The target is a PIN domain-containing protein from Candidatus Pacearchaeota, possibly a single domain of the full protein. Its site is a largely helical surface that mixes hydrophobic, polar and charged side chains.

Target sequence: MLILPDTNFLIYLVKQKLFYQLDLFSPNYKFIVLDKIEEELEKLAVKNDNAKVVLSVLDTMKKDKIISIVKVEGKADNAIIKTAEKHKTENFAVATLDKELINRLKKIHVKIIIIRARKKLEYF

Starting minibinder, 82 residues: SSSREIFRELINIYKELAAEAEKPKLSKEELERIYERLKALLKMVKDLLREVRAEGTEDEEAVERLMKEVSDLMIEPIVRRN

Co-folded model of the target and the binder:
Amino acid sequence: MLILPDTNFLIYLVKQKLFYQLDLFSPNYKFIVLDKIEEELEKLAVKNDNAKVVLSVLDTMKKDKIISIVKVEGKADNAIIKTAEKHKTENFAVATLDKELINRLKKIHVKIIIIRARKKLEYF
Amino acid sequence: SSSREIFRELINIYKELAAEAEKPKLSKEELERIYERLKALLKMVKDLLREVRAEGTEDEEAVERLMKEVSDLMIEPIVRRN
Repeated sequence: MLILPDTNFLIYLVKQKLFYQLDLFSPNYKFIVLDKIEEELEKLAVKNDNAKVVLSVLDTMKKDKIISIVKVEGKADNAIIKTAEKHKTENFAVATLDKELINRLKKIHVKIIIIRARKKLEYF
Repeated sequence: SSSREIFRELINIYKELAAEAEKPKLSKEELERIYERLKALLKMVKDLLREVRAEGTEDEEAVERLMKEVSDLMIEPIVRRN
């Protein structure tokens, strides 16, 4: 499965120790990470230790060849929608905690991974 | 059953790697080796989980807990080898 996570989803995975649940969800998952998301993480990492850990994990995933960095234009949410549209005929999901983004993704029939109150990854 | 024997073996490998990862002075090379061994262990735990799910036993939760422990331990060498 290809998974496109947003910034807050990645930080929450590290903070709550939920990375193992991606393997439960899809044993052979790969990330698609927008360059804007990586840039945002770099800015946050100045003051946020969880963002620093996310960057280290992403660097390791690059070495393991289980991540693709995609260059995009414009605002991150619009770029997520455009990228999701390109992949919606594949085994693909967007991982996000943002309610507004979720509503937009529902309209284009893209699979959505969320984190429930019990710290569990689920499809929306 | 053979699934329970495999599970015990994977727990033993995890305990060895956890003890190695707790050592205070590890080189970049040692951390990379620990990471590669944990990655291989995670793969074996994922394979075991697939088999236990097919069997439909209560052992599934125990294997999921081991998967969590291995995944959490893998973060350590990633952060430290910088």

All structures and binding outcomes here come from computation, not experiment. Each mutant is made from, and compared with, the best design so far, called the incumbent. Mutations always refer to the binder, which initially meets the target through helices 2 and 3 and its last residue.

## Mutant 1: K46N/E64I/D72Y

Binder Lys46, in helix 2, forms a salt bridge with target Asp23 and a hydrogen bond to the backbone of target Pro27. In helix 3, Glu64 lies against target Leu24 and Asp72 against target Lys17. Per the model, K46N/E64I/D72Y severely impairs recognition. The binder can no longer be placed reliably, and the loss cannot be assigned to any one mutation.

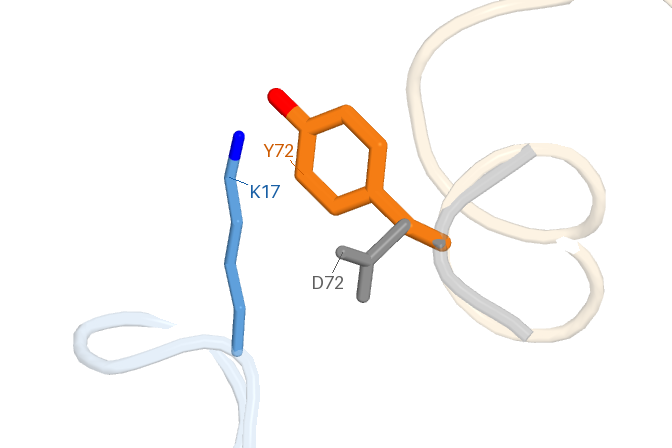
D72Y near target Lys17, with the mutant overlaid on the earlier pose (old side chain gray, new orange, target residues blue). These views use one predicted model apiece and draw its polar contacts as dashes; the description keeps to bonds found in a majority of the models.

## Mutant 2: K46V

K46V alone replaces the lysine that links target Asp23 and Pro27. The predicted result is a large impairment, again with no dependable binding geometry. Valine's side chain can form neither polar bond, which suggests that the starting design relies on Lys46 as an anchor.

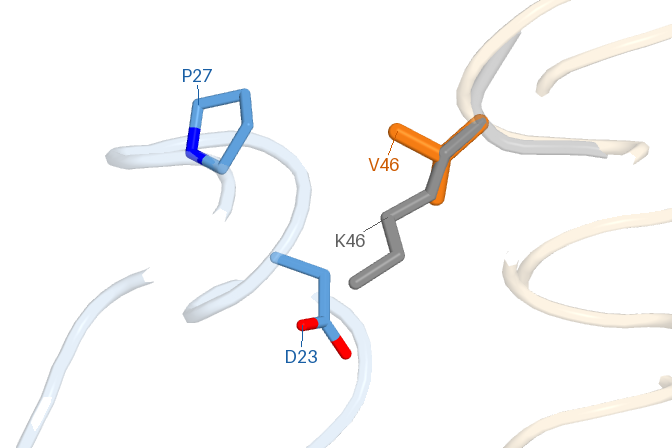
K46V with target Asp23 and Pro27.

## Mutant 3: L42N/D72E

Binder Leu42, in helix 2, grazes target Asp23, while Asp72 rests on target Lys17. With L42N/D72E, predicted affinity is flat, and the starting design stays. Asn42 hydrogen-bonds to target Asp23 and Glu72 keeps the lysine contact. The new bond may only repay the cost of removing water from the polar groups.

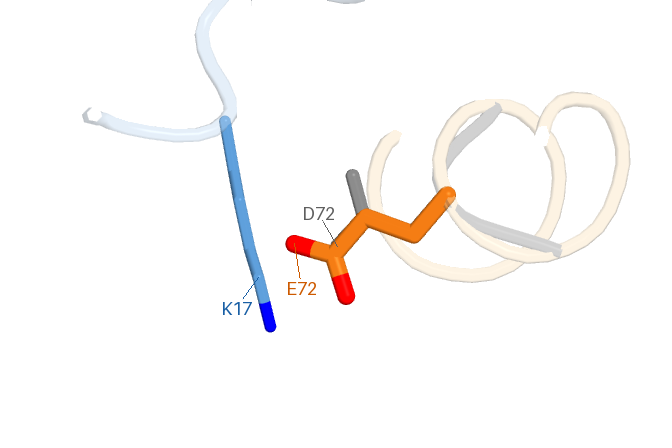
D72E with target Lys17.

## Mutant 4: I13Q/L49Y

Binder Ile13, in helix 1, has no persistent target contact, and Leu49, in helix 2, only brushes target Leu24. With I13Q/L49Y, the binder is predicted to bind better and becomes the incumbent. Tyr49 settles against target Leu24, whereas Gln13 stays out of the interface. The ring's broader surface is a plausible cause, but the two mutations are not separated here.

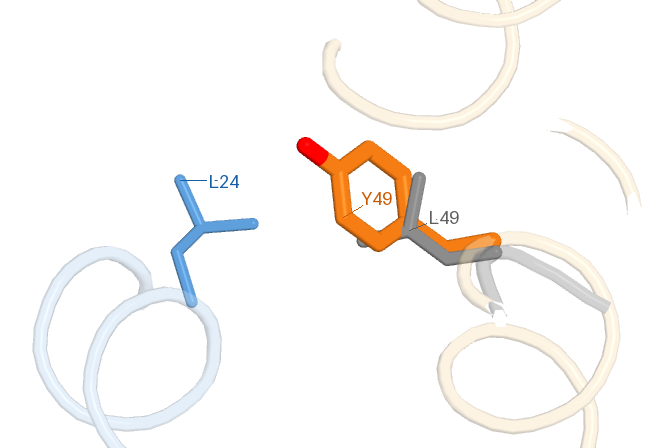
L49Y with target Leu24.

## Mutant 5: L42F

L42F puts an aromatic ring in place of the helix 2 leucine that skims target Asp23. Introduced into the binder, it improves computed affinity and is carried forward. Phe42 packs against the aspartate, probably filling space that leucine leaves open. Added surface seems to serve this position better than the hydrogen bond offered by asparagine.

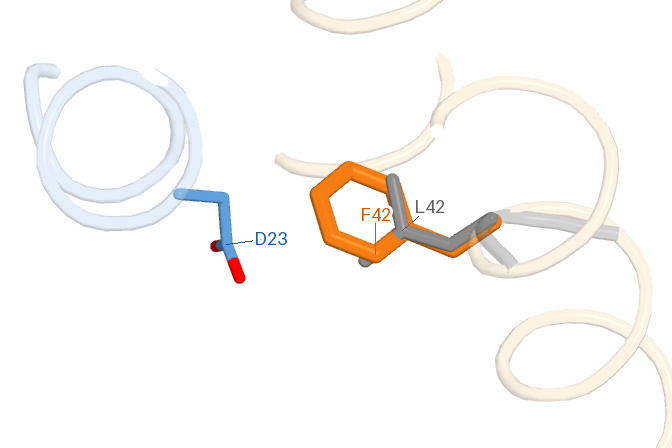
L42F with target Asp23.

## Mutant 6: E64T/M67F

In the incumbent's helix 3, Glu64 lies against target Tyr20, and Met67 against target Asp23 and Leu24. E64T/M67F is predicted to impair binding. Thr64 scarcely reaches target Tyr20 and Leu24, Phe67 keeps methionine's partners, and binder Lys46 shifts its packing from target Asp23 to Pro27. Either the shorter threonine or the stiffer ring could be responsible.

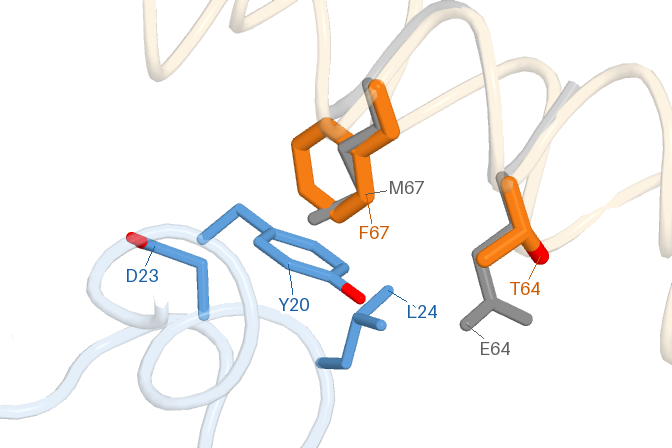
E64T/M67F with target Tyr20, Asp23 and Leu24.

## Mutant 7: I75R

Binder Ile75, in helix 3, lightly touches target Val53 and Val57. According to the model, I75R greatly weakens recognition. Arg75 finds no stable partner, and the binder shifts on the target. A long, charged side chain is probably hard to accommodate beside these nonpolar valines, however light the original contact.

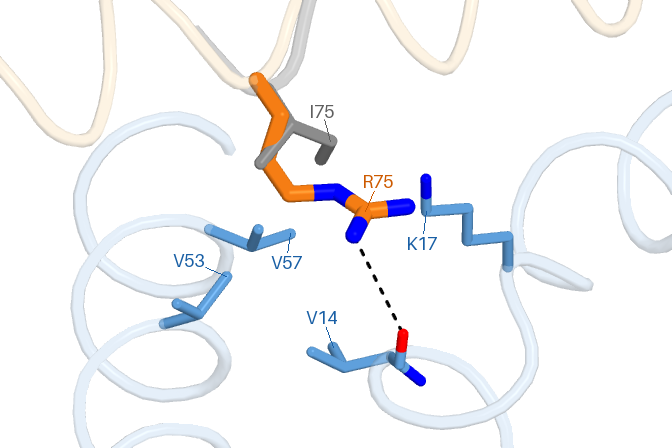
I75R with target Val14, Lys17, Val53 and Val57.

## Mutant 8: Y49N

Y49N removes the helix 2 ring that rests on target Leu24. The prediction is a wash, and Tyr49 is retained. Asn49 makes only glancing contact with the leucine. The ring's packing therefore looks dispensable, at least with binder Phe42 present, which cautions against crediting it with the whole gain of mutant 4.

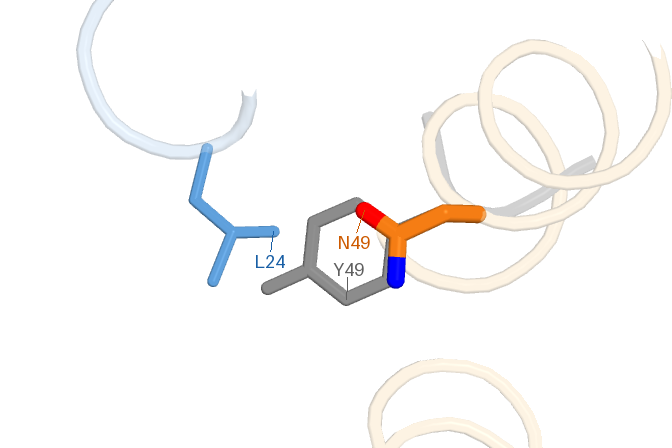
Y49N with target Leu24.

## Mutant 9: K68L

Binder Lys68, in helix 3, lies against target Tyr20. With K68L, predicted affinity is sharply down. Leu68 still meets the tyrosine, which also gains packing from binder Phe42 and Met67 and a hydrogen bond from binder Glu64. These contacts do not explain the loss.

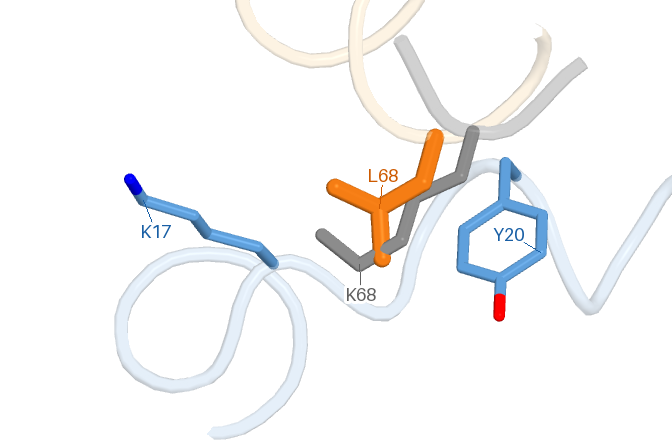
K68L with target Lys17 and Tyr20.

## Mutant 10: Y49W

Y49W enlarges the aromatic side chain that covers target Leu24. In the model, the binder ends up binding about as well as before, so the incumbent stands. Trp49 keeps that contact, and binder Lys46 adds packing against target Pro27. Side-chain size appears to matter little at position 49.

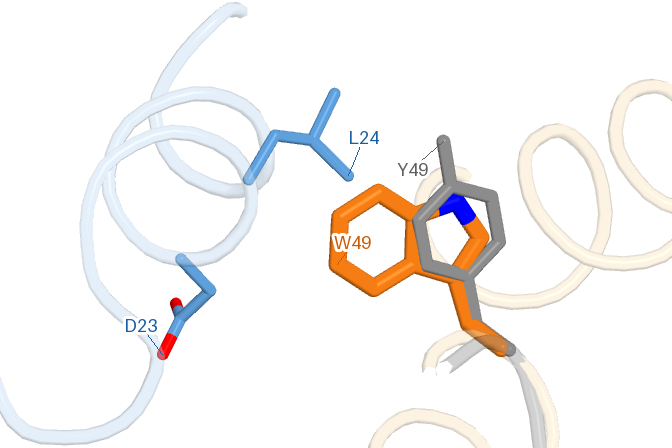
Y49W with target Asp23 and Leu24.

## Mutant 11: R50I

Binder Arg50, in helix 2, just reaches Pro27 in a target loop. Introducing R50I conserves computed affinity, and the mutation is not kept. Both Ile50 and binder Lys46 now pack against the proline. A nonpolar side chain suits that ring, but the added contact apparently brings no net benefit.

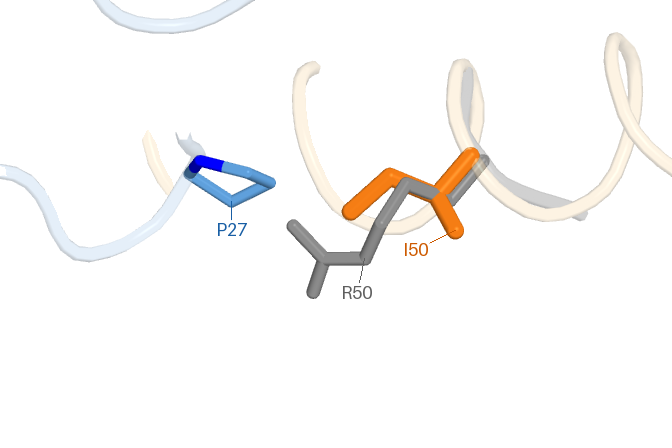
R50I with target Pro27.

## Mutant 12: K46R/E64D/N82D

Binder Lys46 bonds to target Asp23 and Pro27, Glu64 contacts target Tyr20, and the terminal Asn82 hydrogen-bonds to target Ser56. K46R/E64D/N82D is predicted to impair binding severely. No reliable arrangement of the complex emerges. Although each exchange looks conservative, altered reach at 46 or 64, or the new charge at 82, could disturb the fit.

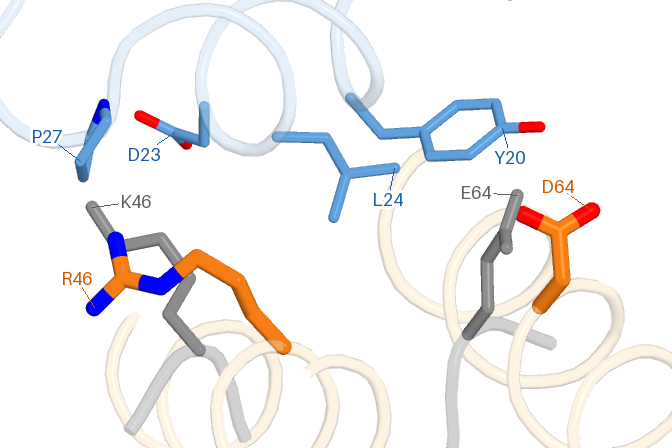
K46R and E64D with target Tyr20, Asp23, Leu24 and Pro27.

## Mutant 13: K39R

Binder Lys39, in helix 2, forms a salt bridge with target Asp64. Per the model, K39R strongly impairs recognition. Arg39 preserves the bridge and adds packing against the same aspartate, so the contacts leave the result unexplained. Positive charge alone does not appear sufficient here.

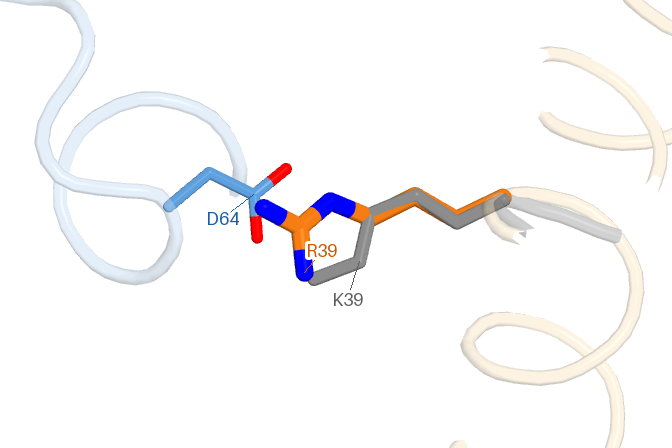
K39R with target Asp64.

## Mutant 14: E32D/R50K/E64Y

In binder helix 2, Glu32 grazes target Lys63 and Arg50 grazes target Pro27; in helix 3, Glu64 rests on target Tyr20. For E32D/R50K/E64Y, the prediction is a large impairment. Asp32 loses contact, Lys50 remains marginal, and Tyr64 both packs against and hydrogen-bonds to target Tyr20. Hydrogen bonds disappear between binder Lys46 and target Pro27 and between binder Arg81 and target Thr60, suggesting that a local gain comes at the expense of the wider interface.

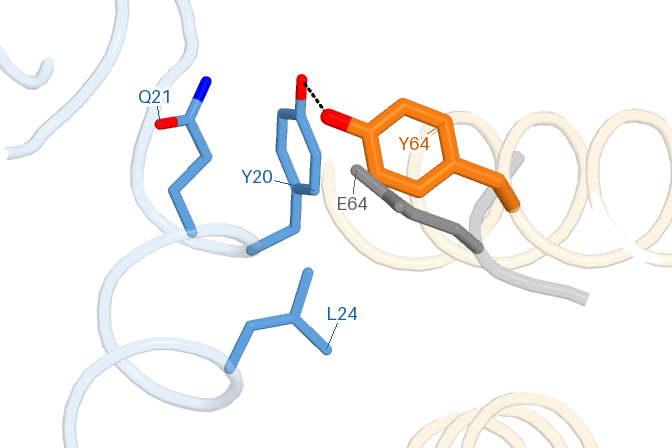
E64Y with target Tyr20, Gln21 and Leu24.

## Mutant 15: E9L/R50F/P77V

Binder Glu9 (helix 1) and Pro77 (helix 3) have no lasting target contact, and Arg50 only brushes target Pro27. With E9L/R50F/P77V, predicted affinity is up, and all three mutations enter the incumbent. Phe50 covers target Leu24 and Pro27, while Leu9 and Val77 stay off the target. Binder Lys46 gains packing with target Pro27, Ile75 gains it with target Phe19, and Glu64 hydrogen-bonds to target Tyr20. The ring may suit its nonpolar partners, and removing proline may regularize helix 3, but no contribution is isolated.

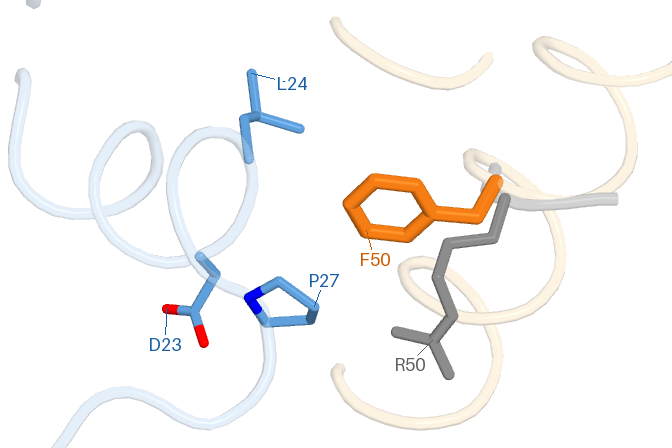
R50F with target Asp23, Leu24 and Pro27.

## Mutant 16: F50Q/M67I

Binder Phe50 spans target Leu24 and Pro27, and Met67 contacts target Asp23 and Leu24. With F50Q/M67I, the binder is expected to bind about as well as before, and the incumbent stays. Gln50 hardly reaches target Pro27, while Ile67 meets target Tyr20 and Leu24, and binder Glu64 loses its hold on that tyrosine. Either Phe50 is dispensable or Ile67 compensates for its removal.

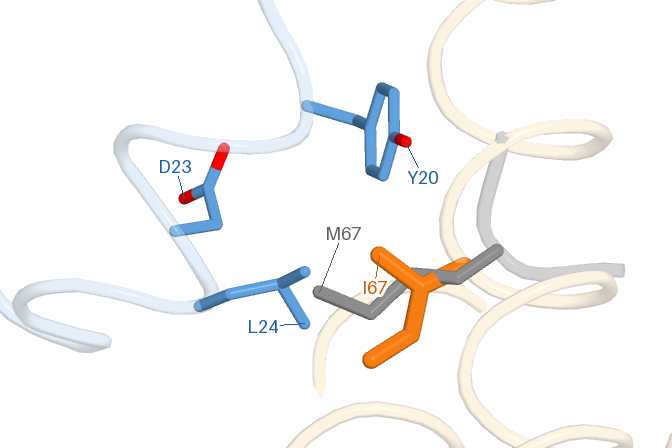
M67I with target Tyr20, Asp23 and Leu24.

## Mutant 17: E32R/K46I

Binder Glu32 now has no consistent partner, whereas Lys46 packs against and bonds to target Asp23 and Pro27. Introduced together, E32R/K46I conserve modelled affinity and are not adopted. Arg32 stays off the target, and Ile46 retains only packing with target Asp23. Binder Phe42 gains target Tyr20, Met67 loses target Asp23, and Arg81 loses its bond to target Thr60. The contrast with K46V suggests that this incumbent depends less on the lysine.

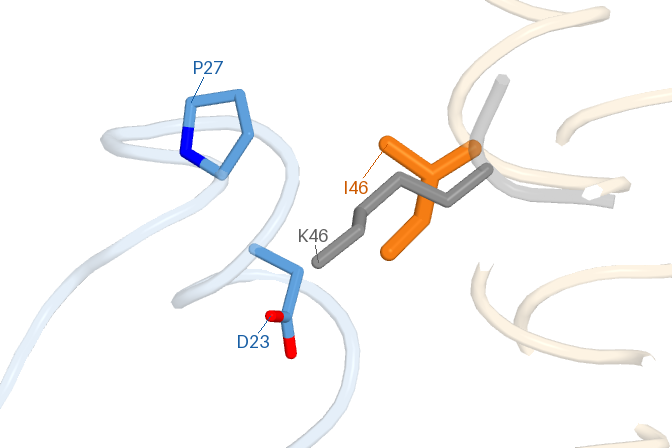
K46I with target Asp23 and Pro27.

## Mutant 18: Y49I/F50M

Binder Tyr49 and Phe50 both rest on target Leu24, and Phe50 also on target Pro27. Y49I/F50M makes little difference to predicted binding and is not kept. Ile49 holds the leucine contact, but Met50 only skims the proline. Binder Lys46 no longer packs against target Pro27, and Glu64 loses its hydrogen bond to target Tyr20. Neither aromatic ring seems essential.

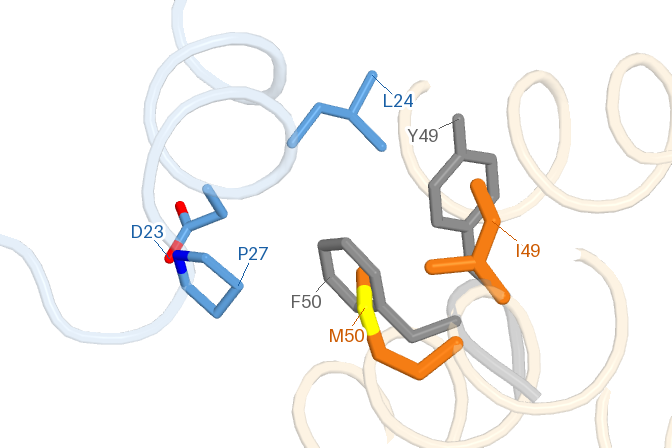
Y49I/F50M with target Asp23, Leu24 and Pro27.

## Mutant 19: K46N

K46N, this time alone, removes the charge that pairs with target Asp23 and shortens the side chain that reaches target Pro27. Per the model, recognition remains intact, and the incumbent is unchanged. Asn46 touches both only faintly; binder Phe42 again gains target Tyr20, and Met67 loses target Asp23. The accumulated mutations probably support the interface well enough to spare the lysine's bonds.

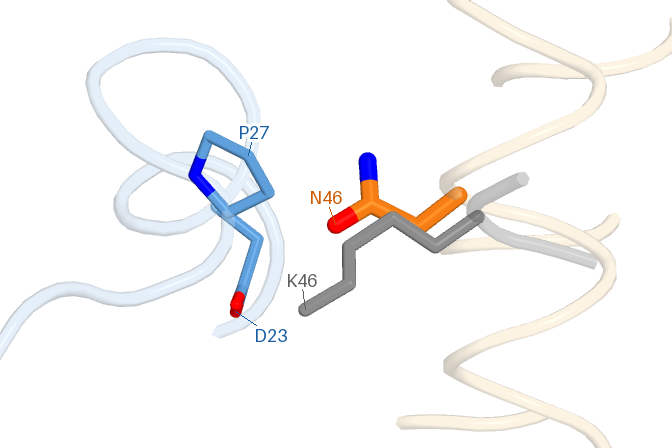
K46N with target Asp23 and Pro27.

## Resulting design and target preferences

The best design is mutant 15, which carries E9L/I13Q/L42F/L49Y/R50F/P77V. It is predicted to bind far better than the starting design, and its interface is modelled with confidence.

Final sequence: SSSREIFRLLINQYKELAAEAEKPKLSKEELERIYERLKALFKMVKDLYFEVRAEGTEDEEAVERLMKEVSDLMIEVIVRRN

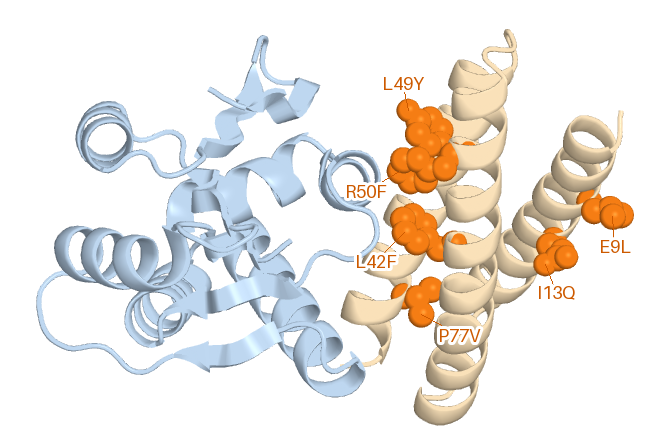
The whole final complex, with the target pale blue, the binder pale orange and side chains that differ from the start as orange spheres.

Along binder helix 2, the predictions favor lysine at 39 opposite target Asp64 and phenylalanine at 42 against target Asp23, the only gain traced to a single mutation. Lysine at 46, linking target Asp23 and Pro27, is the safest choice: it matters in the starting design, although it is replaceable in the final one. Aromatic residues at 49 and 50 cover target Leu24 and Pro27, but smaller or polar alternatives fare similarly.

Along helix 3, the predictions favor lysine at 68 against target Tyr20 and a nonpolar isoleucine at 75 beside target Phe19 and Val57. They also support keeping Glu64 near target Tyr20, since every mutant altering it fares worse, though always alongside other mutations. Position 67 suits methionine, or possibly isoleucine, against target Leu24. Binder Tyr35, Ile78, Val79, Arg81 and Asn82 engage the target from Val53 to Asp64, but none is tested alone.

The predictions disfavor arginine at 39 or 75, leucine at 68, and removal of Lys46 before the rest of the interface is strengthened. On this target, neither a conserved charge nor an added contact is enough to expect better binding.